# A nanobody against a bacterial MaoC-like domain

Target, a bacterial MaoC-like domain-containing protein: MTEKLRFDEIELGYEIPPQSKGINQEKITRNAEASLDYNPIHIDPEYCRKINLLGKGTTIAHGMMTLSFMGKIVTDWAYPAGGYMKSLEGKFTAPVRPGEEITVHAVVTEKHYMAKNEDNFVVLDVWCENQDKTKVSVGKASAVIPH

Starting nanobody: DVQLVESGGGLVQAGGSLRVSCAASGRTDDLYQMGWFRQAPGKEREFVAAIFLSPDITYYADSVKGRFTISRDSAKNTVYLQMNSLKPEDTAVYYCAARGRSGPGGGGFRRAVEYWGQGTQVTVSS

Predicted structure:
């Protein structure tokens, strides 16, 4: 029987094991198809080369892709415990380009005891950085973890 | 090797404020997290506050939340603990603690501390 994580077992400063993901144009284009966001900056390398708005002449990933990575690291951790992500917010702080590797980090920074134990939740600070340790996204999540 | 040197401890009246500092020297380029623990006579060393050095994420023990603030000066490799509304219960030796990026995650700061300072005494009188 798999032992479930319980709210009282979570310590402040707990770091979820980081997750890494490689980014390529196929993944970005697939996200465009799924989201119906076909802005040429994400899907048209020739357009990006000519416009060169962000200085490198490449396409960039949708901002929502790294937001989803931040959601995933929290949900992967909370869901087996019978929990769920209550909220997620993020800010995109640098572009993500094809060929980059993104590592996602999350750390528990708050614990909140509620009147009903089933509503207890943690707050996590989450962030994504590329292979050069440049932060590309930062954010906060909250997750309900059953007692 | 990393050396941590605390300063700024002393005697203060209840309700007062005090700021302690921790300067890190040596091979500091791999430091990931710094923070403060404290130990009162006859008690175990307890967590007070921590800061991740990039990004500047902070968290606090419940007993000090709202009264203490941890911060850092990245240019000087120095971490500060501003202690306000001090109580006699805050009397302790305050230890600076640090760790590097080594290790797989899945734990907290207490178990991962690699470097300790020698401590600075904070005494809060009634």
């Amino acid at each position: 029987m798999t032992e479930k994580l319980r709210f009282d077992e979570i310590e402040l400063g707990y770091e979820i094991p980081p997750q890494s993901k490689g980014i390529n144009q196929e993944k970005i284009t697939r996200n465009a198809e799924a989201s119906l966001d076909y802005n040429p900056i994400h899907i048209d390398p020739e357009y990006c080369r000519k416009i060169n708005l962000l200085g490198k002449g490449t396409t960039i990933a949708h901002g929502m892709m790294t937001l989803s990575f931040m959601g995933k690291i929290v949900t992967d951790w909370a869901y087996p415990a019978g929990g769920y992500m209550k909220s997620l917010e993020g800010k995109f702080t640098a572009p993500v380009r094809p060929g980059e590797e993104i590592t996602v980090h999350a750390v528990v920074t708050e614990k909140h005891y509620m009147a009903k134990n089933e509503d207890n939740f943690v707050v996590l600070d989450v962030w994504c950085e590329n292979q050069d340790k440049t932060k590309v996204s930062v954010g906060k999540a909250s997750a309900v973890i059953p007692h | 090797d990393v050396q941590l040197v605390e300063s700024g401890g002393g005697l203060v009246q209840a309700g007062g404020s005090l700021r302690v500092s921790c300067a890190a020297s040596g091979r500091t380029d791999d430091l990931y997290q710094m923070g403060w623990f404290r130990q009162a006579p006859g008690k175990e060393r307890e967590f007070v506050a921590a800061i991740f050095l990039s990004p500047d994420i902070t968290y606090y023990a419940d007993s000090v939340k709202g009264r203490f603030t941890i911060s850092r000066d990245s240019a000087k490799n120095t971490v500060y603990l501003q202690m306000n509304s001090l109580k006699p219960e805050d009397t302790a030796v305050y230890y600076c603690a640090a760790r590097g990026r080594s290790g797989p995650g899945g734990g907290g700061f207490r178990r991962a501390v690699e470097y300790w300072g020698q401590g600075t005494q904070v005494t809060v009188s009634s």

The site combined a strand surface on the target, including V107, T109, D125, W127 and E129, with loop residues E11 to P18, K133 and K135. Numbering is sequential along each chain and follows no antibody scheme.

At the outset, the nanobody's CDR2 laid F52, P55, I57 and Y59 against the strands and adjoining loops. Target E15 was held by Y32 of CDR1 and by R99 and the G106 and G107 backbone of CDR3, while binder R101 paired with target E129. All structures and binding effects here were computed, and however reasonable they look, none was measured.

## CDR2 and CDR3 across the strands and loops

The first step, S54D, strengthened the modelled interaction. The CDR2 serine had only grazed target K135, whereas aspartate formed a salt bridge with it. A carboxylate is a natural partner for a lysine, and that pairing probably explains the gain. This design became the baseline.

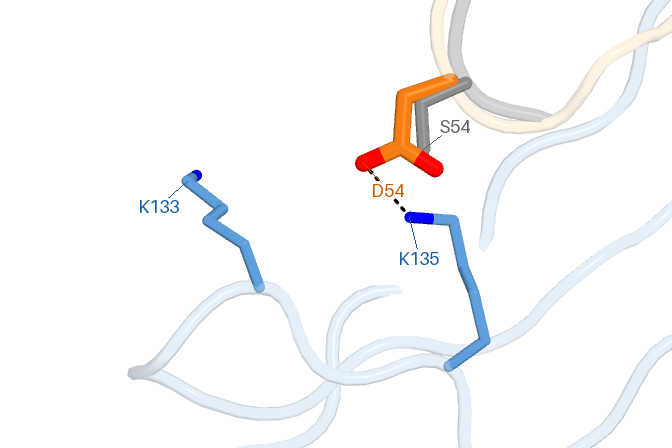
S54D near target K133 and K135, with the old side chain in gray, the new one in orange and the target in blue. These views use one predicted model apiece and draw its polar contacts as dashes; the text goes by what most predictions agree on, which may be fewer bonds.

Next came F52I+G105L+G108S, which was predicted to be advantageous. In CDR2, F52 had rested on target E15 and V107; isoleucine lay against V107 and W127, a more uniformly nonpolar setting. In CDR3, two glycines that had hardly reached the target gained useful side chains: L105 packed against target P18, and S108 hydrogen-bonded to target E11. Binder R110 also picked up a salt bridge to E11, although G106 lost its backbone bond to E15. The credit could not be divided, and all three changes were carried forward.

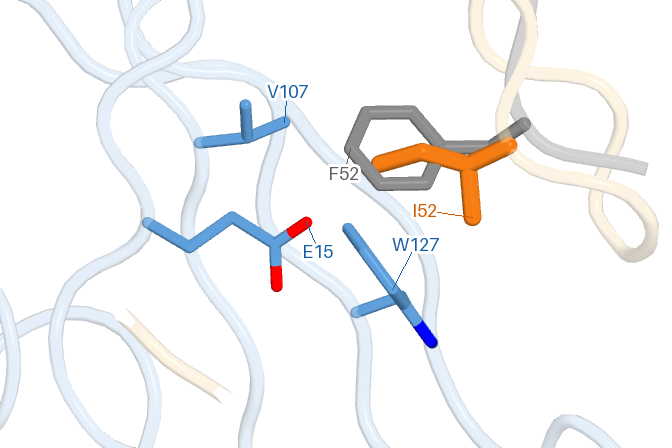
F52I among target E15, V107 and W127.

With Y59M+R111Y, the modelled interaction became much weaker. Binder Y59 had covered target L12, G13 and T109; methionine kept the last two and reached V107, but left L12. In CDR3, tyrosine at 111 gave up the arginine's salt bridge to target E11 and found no lasting partner. A flexible methionine may replace a broad ring poorly, though either change could have contributed. The baseline stayed.

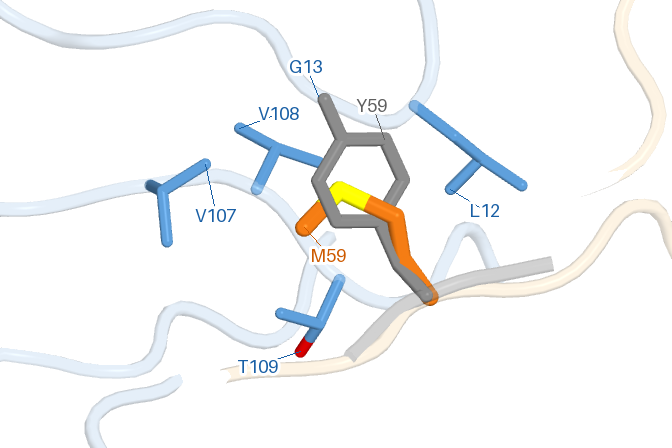
Y59M beside target L12, G13, V107 and T109.

I52V+Y59E+S108R was predicted to be severely damaging and was dropped. No reliable binding pose emerged, so only the earlier contacts offered clues. Valine shortened the side chain facing target V107 and W127, glutamate put a charge where the tyrosine had packed, and arginine replaced the small serine bonded to target E11.

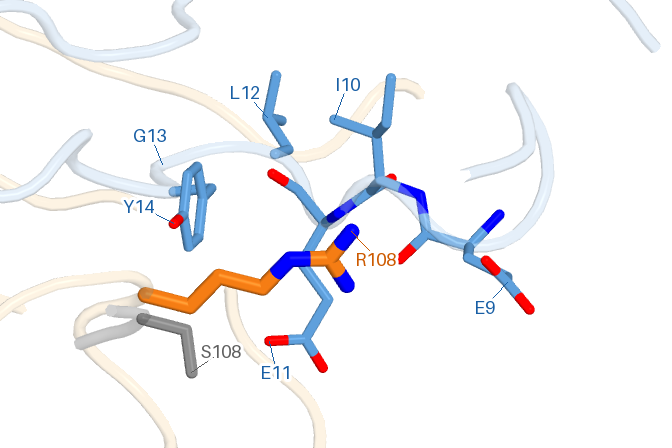
S108R laid onto the earlier pose, near target E11, L12, G13 and Y14.

## The periphery and the CDR3 loop

D29S+G103S+P104N left the modelled interaction essentially unchanged. Neither position 29 in CDR1 nor 103 and 104 in CDR3 touched the target consistently, before or after, which may be why they accepted small polar residues. The changes were not kept.

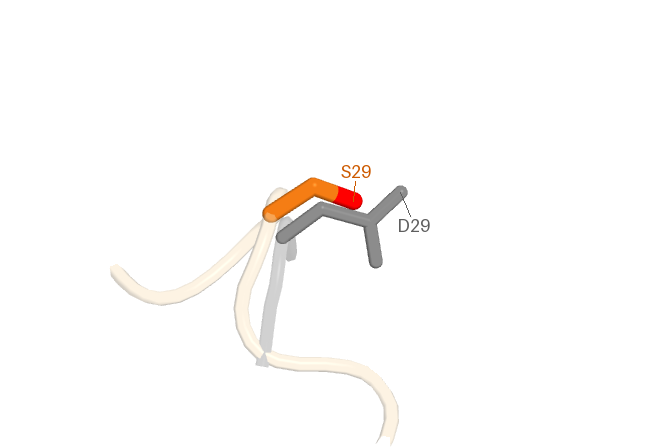
D29S, with no target residue close enough to be drawn.

The single change F109R weakened the modelled interaction sharply and was discarded. This CDR3 phenylalanine had only brushed target G13, so its target contacts did not explain why the arginine variant lacked a convincing pose. The ring may have supported the loop from within the nanobody, a job a charged side chain would do badly.

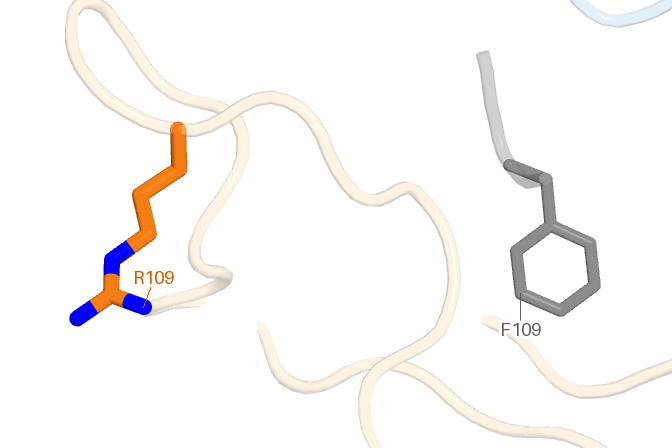
F109R laid onto the earlier pose, with no target residue within drawing range.

For R99Y+G107Y, the prediction was heavy damage, and the baseline stood. Both CDR3 residues had held target E15, R99 by a salt bridge and G107 by a backbone hydrogen bond. Tyrosine at 99 removed the complementary charge, and a ring at 107 may have crowded the close approach of the two chains. Without a dependable pose, neither idea could be checked.

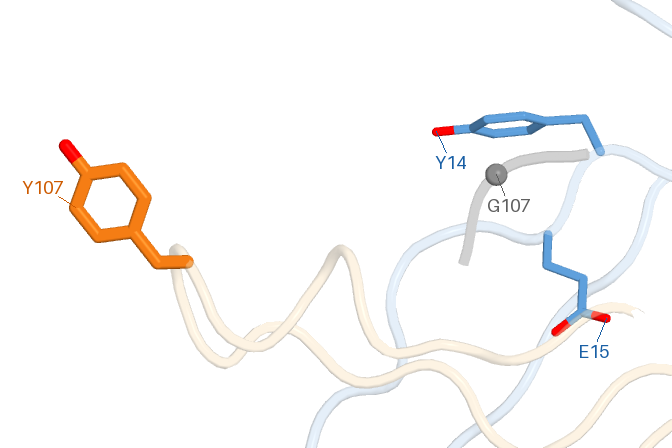
G107Y placed on the earlier pose beside target Y14 and E15.

E114A was predicted to be tolerated, with no real gain, and was not adopted. Neither side chain at this CDR3 position made a persistent target contact. The salt bridge from binder R110 to target E11 disappeared, however, suggesting that this pair contributed little.

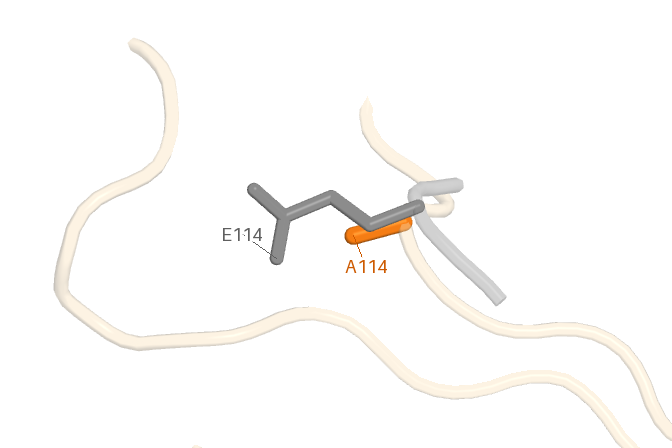
E114A, with no target residue near enough to show.

## The charged rim and the CDR2 turn

The modelled interaction got weaker with D54S+G107T+R110K, which was set aside. Serine at 54 gave up the salt bridge to target K135, and lysine at 110 did not maintain the one to target E11. T107 kept the backbone bond to target E15, so that bond did not strictly require glycine. Given the gain from S54D alone, its reversal was a likely contributor.

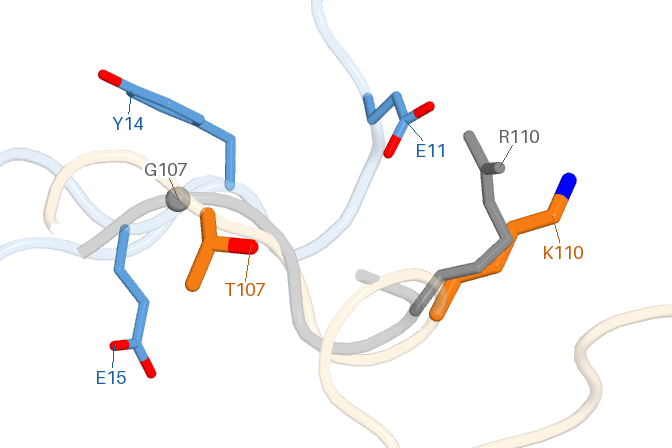
G107T and R110K alongside target E11, Y14 and E15.

P55G, on its own, was predicted to be highly damaging and was rejected. The proline had packed against target W127 and K135, and with glycine the model found no credible pose. Proline offers both a nonpolar ring and a constrained backbone, so glycine probably removed a packing surface while loosening CDR2.

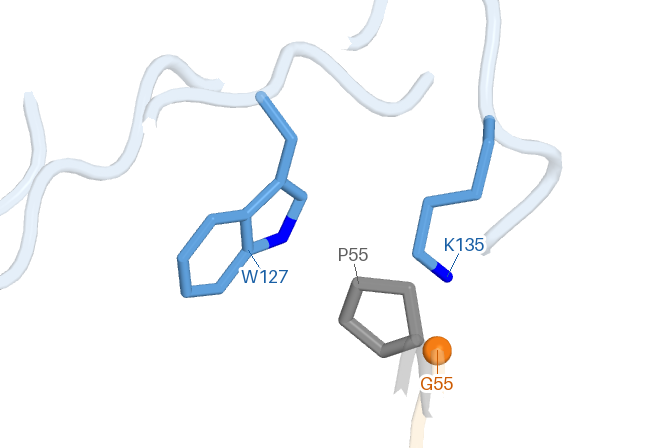
P55G superimposed on the earlier pose, next to target W127 and K135.

S102N+P104N+R111D made no appreciable difference to the modelled interaction, and the baseline remained. CDR3 positions 102 and 104 stayed out of steady contact. Aspartate at 111 lost the salt bridge to target E11 at no evident cost, which pointed to Y59M as the likelier problem in the earlier Y59M+R111Y pair.

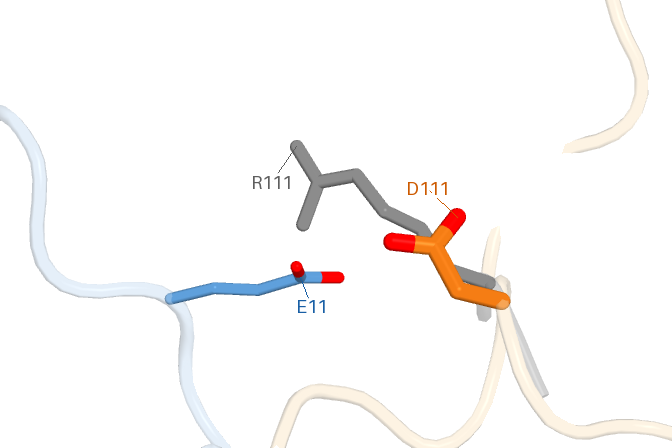
R111D near target E11.

The modelled interaction grew stronger with D29S+D56E, and this became the new baseline. Neither position, in CDR1 and CDR2 respectively, had a stable target contact before or after, so the contacts offered no explanation. D29S had appeared in a neutral combination, but neither change was tried alone.

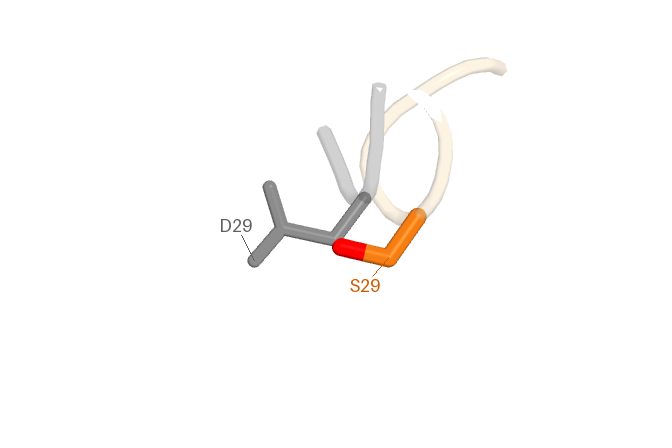
D29S, with no target residue lying close enough to draw.

## The packing surface and its neighbors

P55M+Y59E+L105M weakened the modelled interaction greatly and was not retained. It altered three packing residues: P55 against target W127 and K135, Y59 over L12, G13 and T109, and L105 against P18. No trustworthy pose remained. Two flexible methionines and a charge may have fitted these surfaces poorly, but their separate effects were unknown.

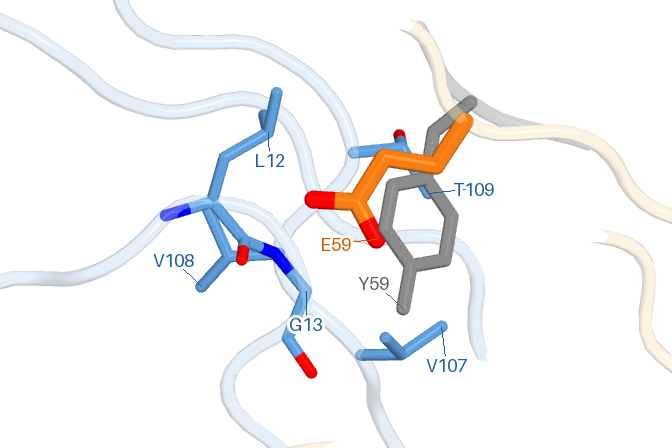
Y59E laid onto the earlier pose, by target L12, G13, V107 and T109.

S29F+I52F was predicted to do major damage, leaving the baseline in place. Binder S29 had made no steady contact, while I52 had packed against target V107 and W127. The loss of a well-defined pose was hard to assign, since the starting design had accommodated F52. The ring may have suited the altered CDR3 less well, or phenylalanine at 29 may have disturbed CDR1.

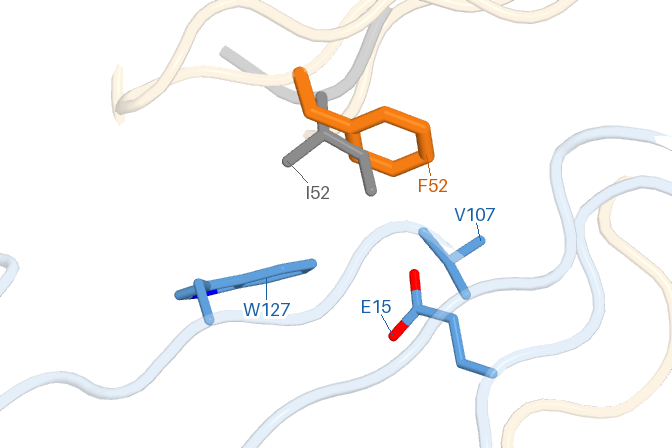
I52F set on the earlier pose among target E15, V107 and W127.

With Y59D alone, the modelled interaction became far weaker, and the change was dropped. The tyrosine's ring had spanned target L12, G13 and T109, and the aspartate variant had no reliable pose. A short, charged side chain probably could not cover that patch and would be costly to bury there.

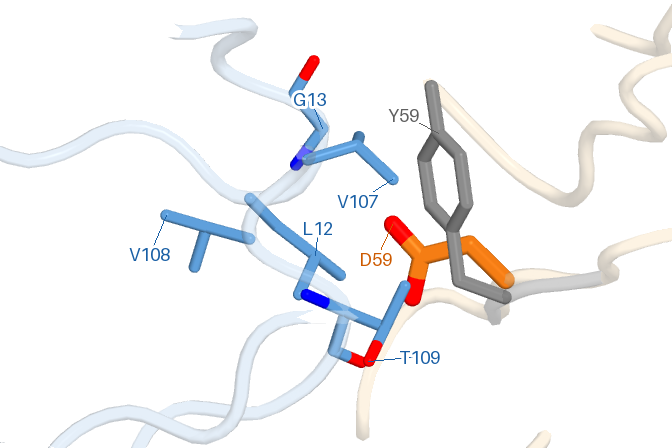
Y59D on the earlier pose, facing target L12, G13, V107 and T109.

Y59N+G106N+G107A was predicted to be very damaging and was also discarded. Asparagine removed the ring at 59 without adding charge. The other changes put side chains on G106, which had skimmed target E15 to P18, and G107, whose backbone bonded to E15. No clear pose survived. Lost packing at 59 would fit every replacement tried there, although restricting CDR3 may also have mattered.

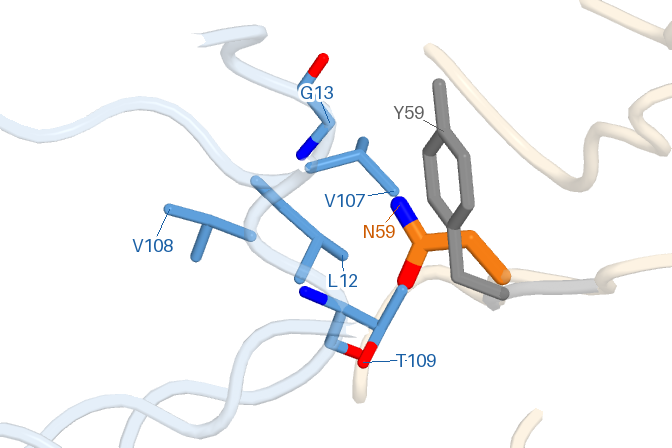
Y59N overlaid on the earlier pose near target L12, G13, V107 and T109.

R101V+S108R left the modelled interaction much weaker, with no convincing pose, and was not kept. Binder R101 had sat unfavorably near target K133 and K135, but it also formed the salt bridge to E129, which valine could not make. Arginine at 108 might have complemented target E11 in charge, yet may have been too long for the serine's place. S108R was never tested alone.

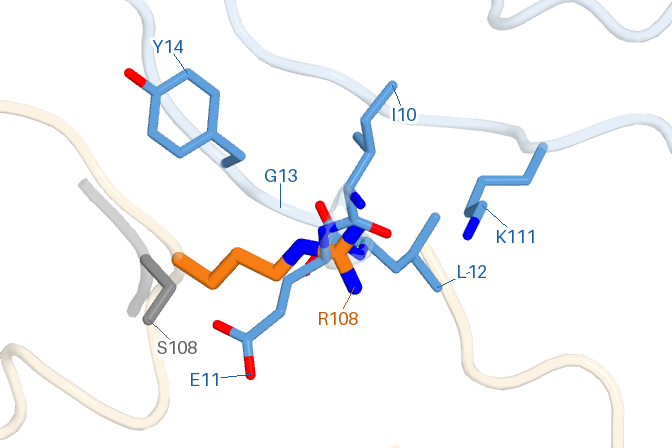
S108R positioned on the earlier pose, near target E11, L12, G13 and Y14.

## What the site asks of a binder

The best design carried D29S+F52I+S54D+D56E+G105L+G108S. Its modelled interaction was far stronger than the starting one, with moderate confidence in the interface, which also included a salt bridge from framework K65 to target E110.

Final nanobody: DVQLVESGGGLVQAGGSLRVSCAASGRTSDLYQMGWFRQAPGKEREFVAAIILDPEITYYADSVKGRFTISRDSAKNTVYLQMNSLKPEDTAVYYCAARGRSGPLGGSFRRAVEYWGQGTQVTVSS

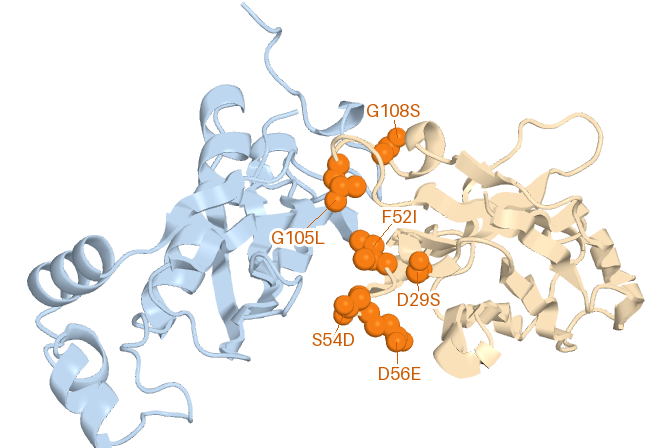
The final complex, with the target in pale blue, the binder in pale orange and side chains that differ from the start as orange spheres.

The predictions favor a well-packed CDR2: I52, P55 and I57 over target V107 and W127, and the ring of Y59 across L12, G13 and T109. Beside that core they favor a carboxylate at binder 54 for target K135. Single changes gave the clearest support for D54, P55 and Y59, and for F109 despite its slight contact.

On the polar side, the favored design held target E15 with Y32, R99 and the G107 backbone, and E129 with R101. It also placed a nonpolar L105 on target P18 and a small hydrogen-bonding S108 at E11. The evidence for these rests on contacts and combined changes. The salt bridges from binder 110 and 111 to E11 appeared dispensable, and 102 to 104 and 114 accepted the changes tried.

The models argue against losing the rings at 55 and 59 or putting a charge at 59 or 109, and more tentatively against bulky residues at 107 and 108 or removing the arginines at 99 and 101.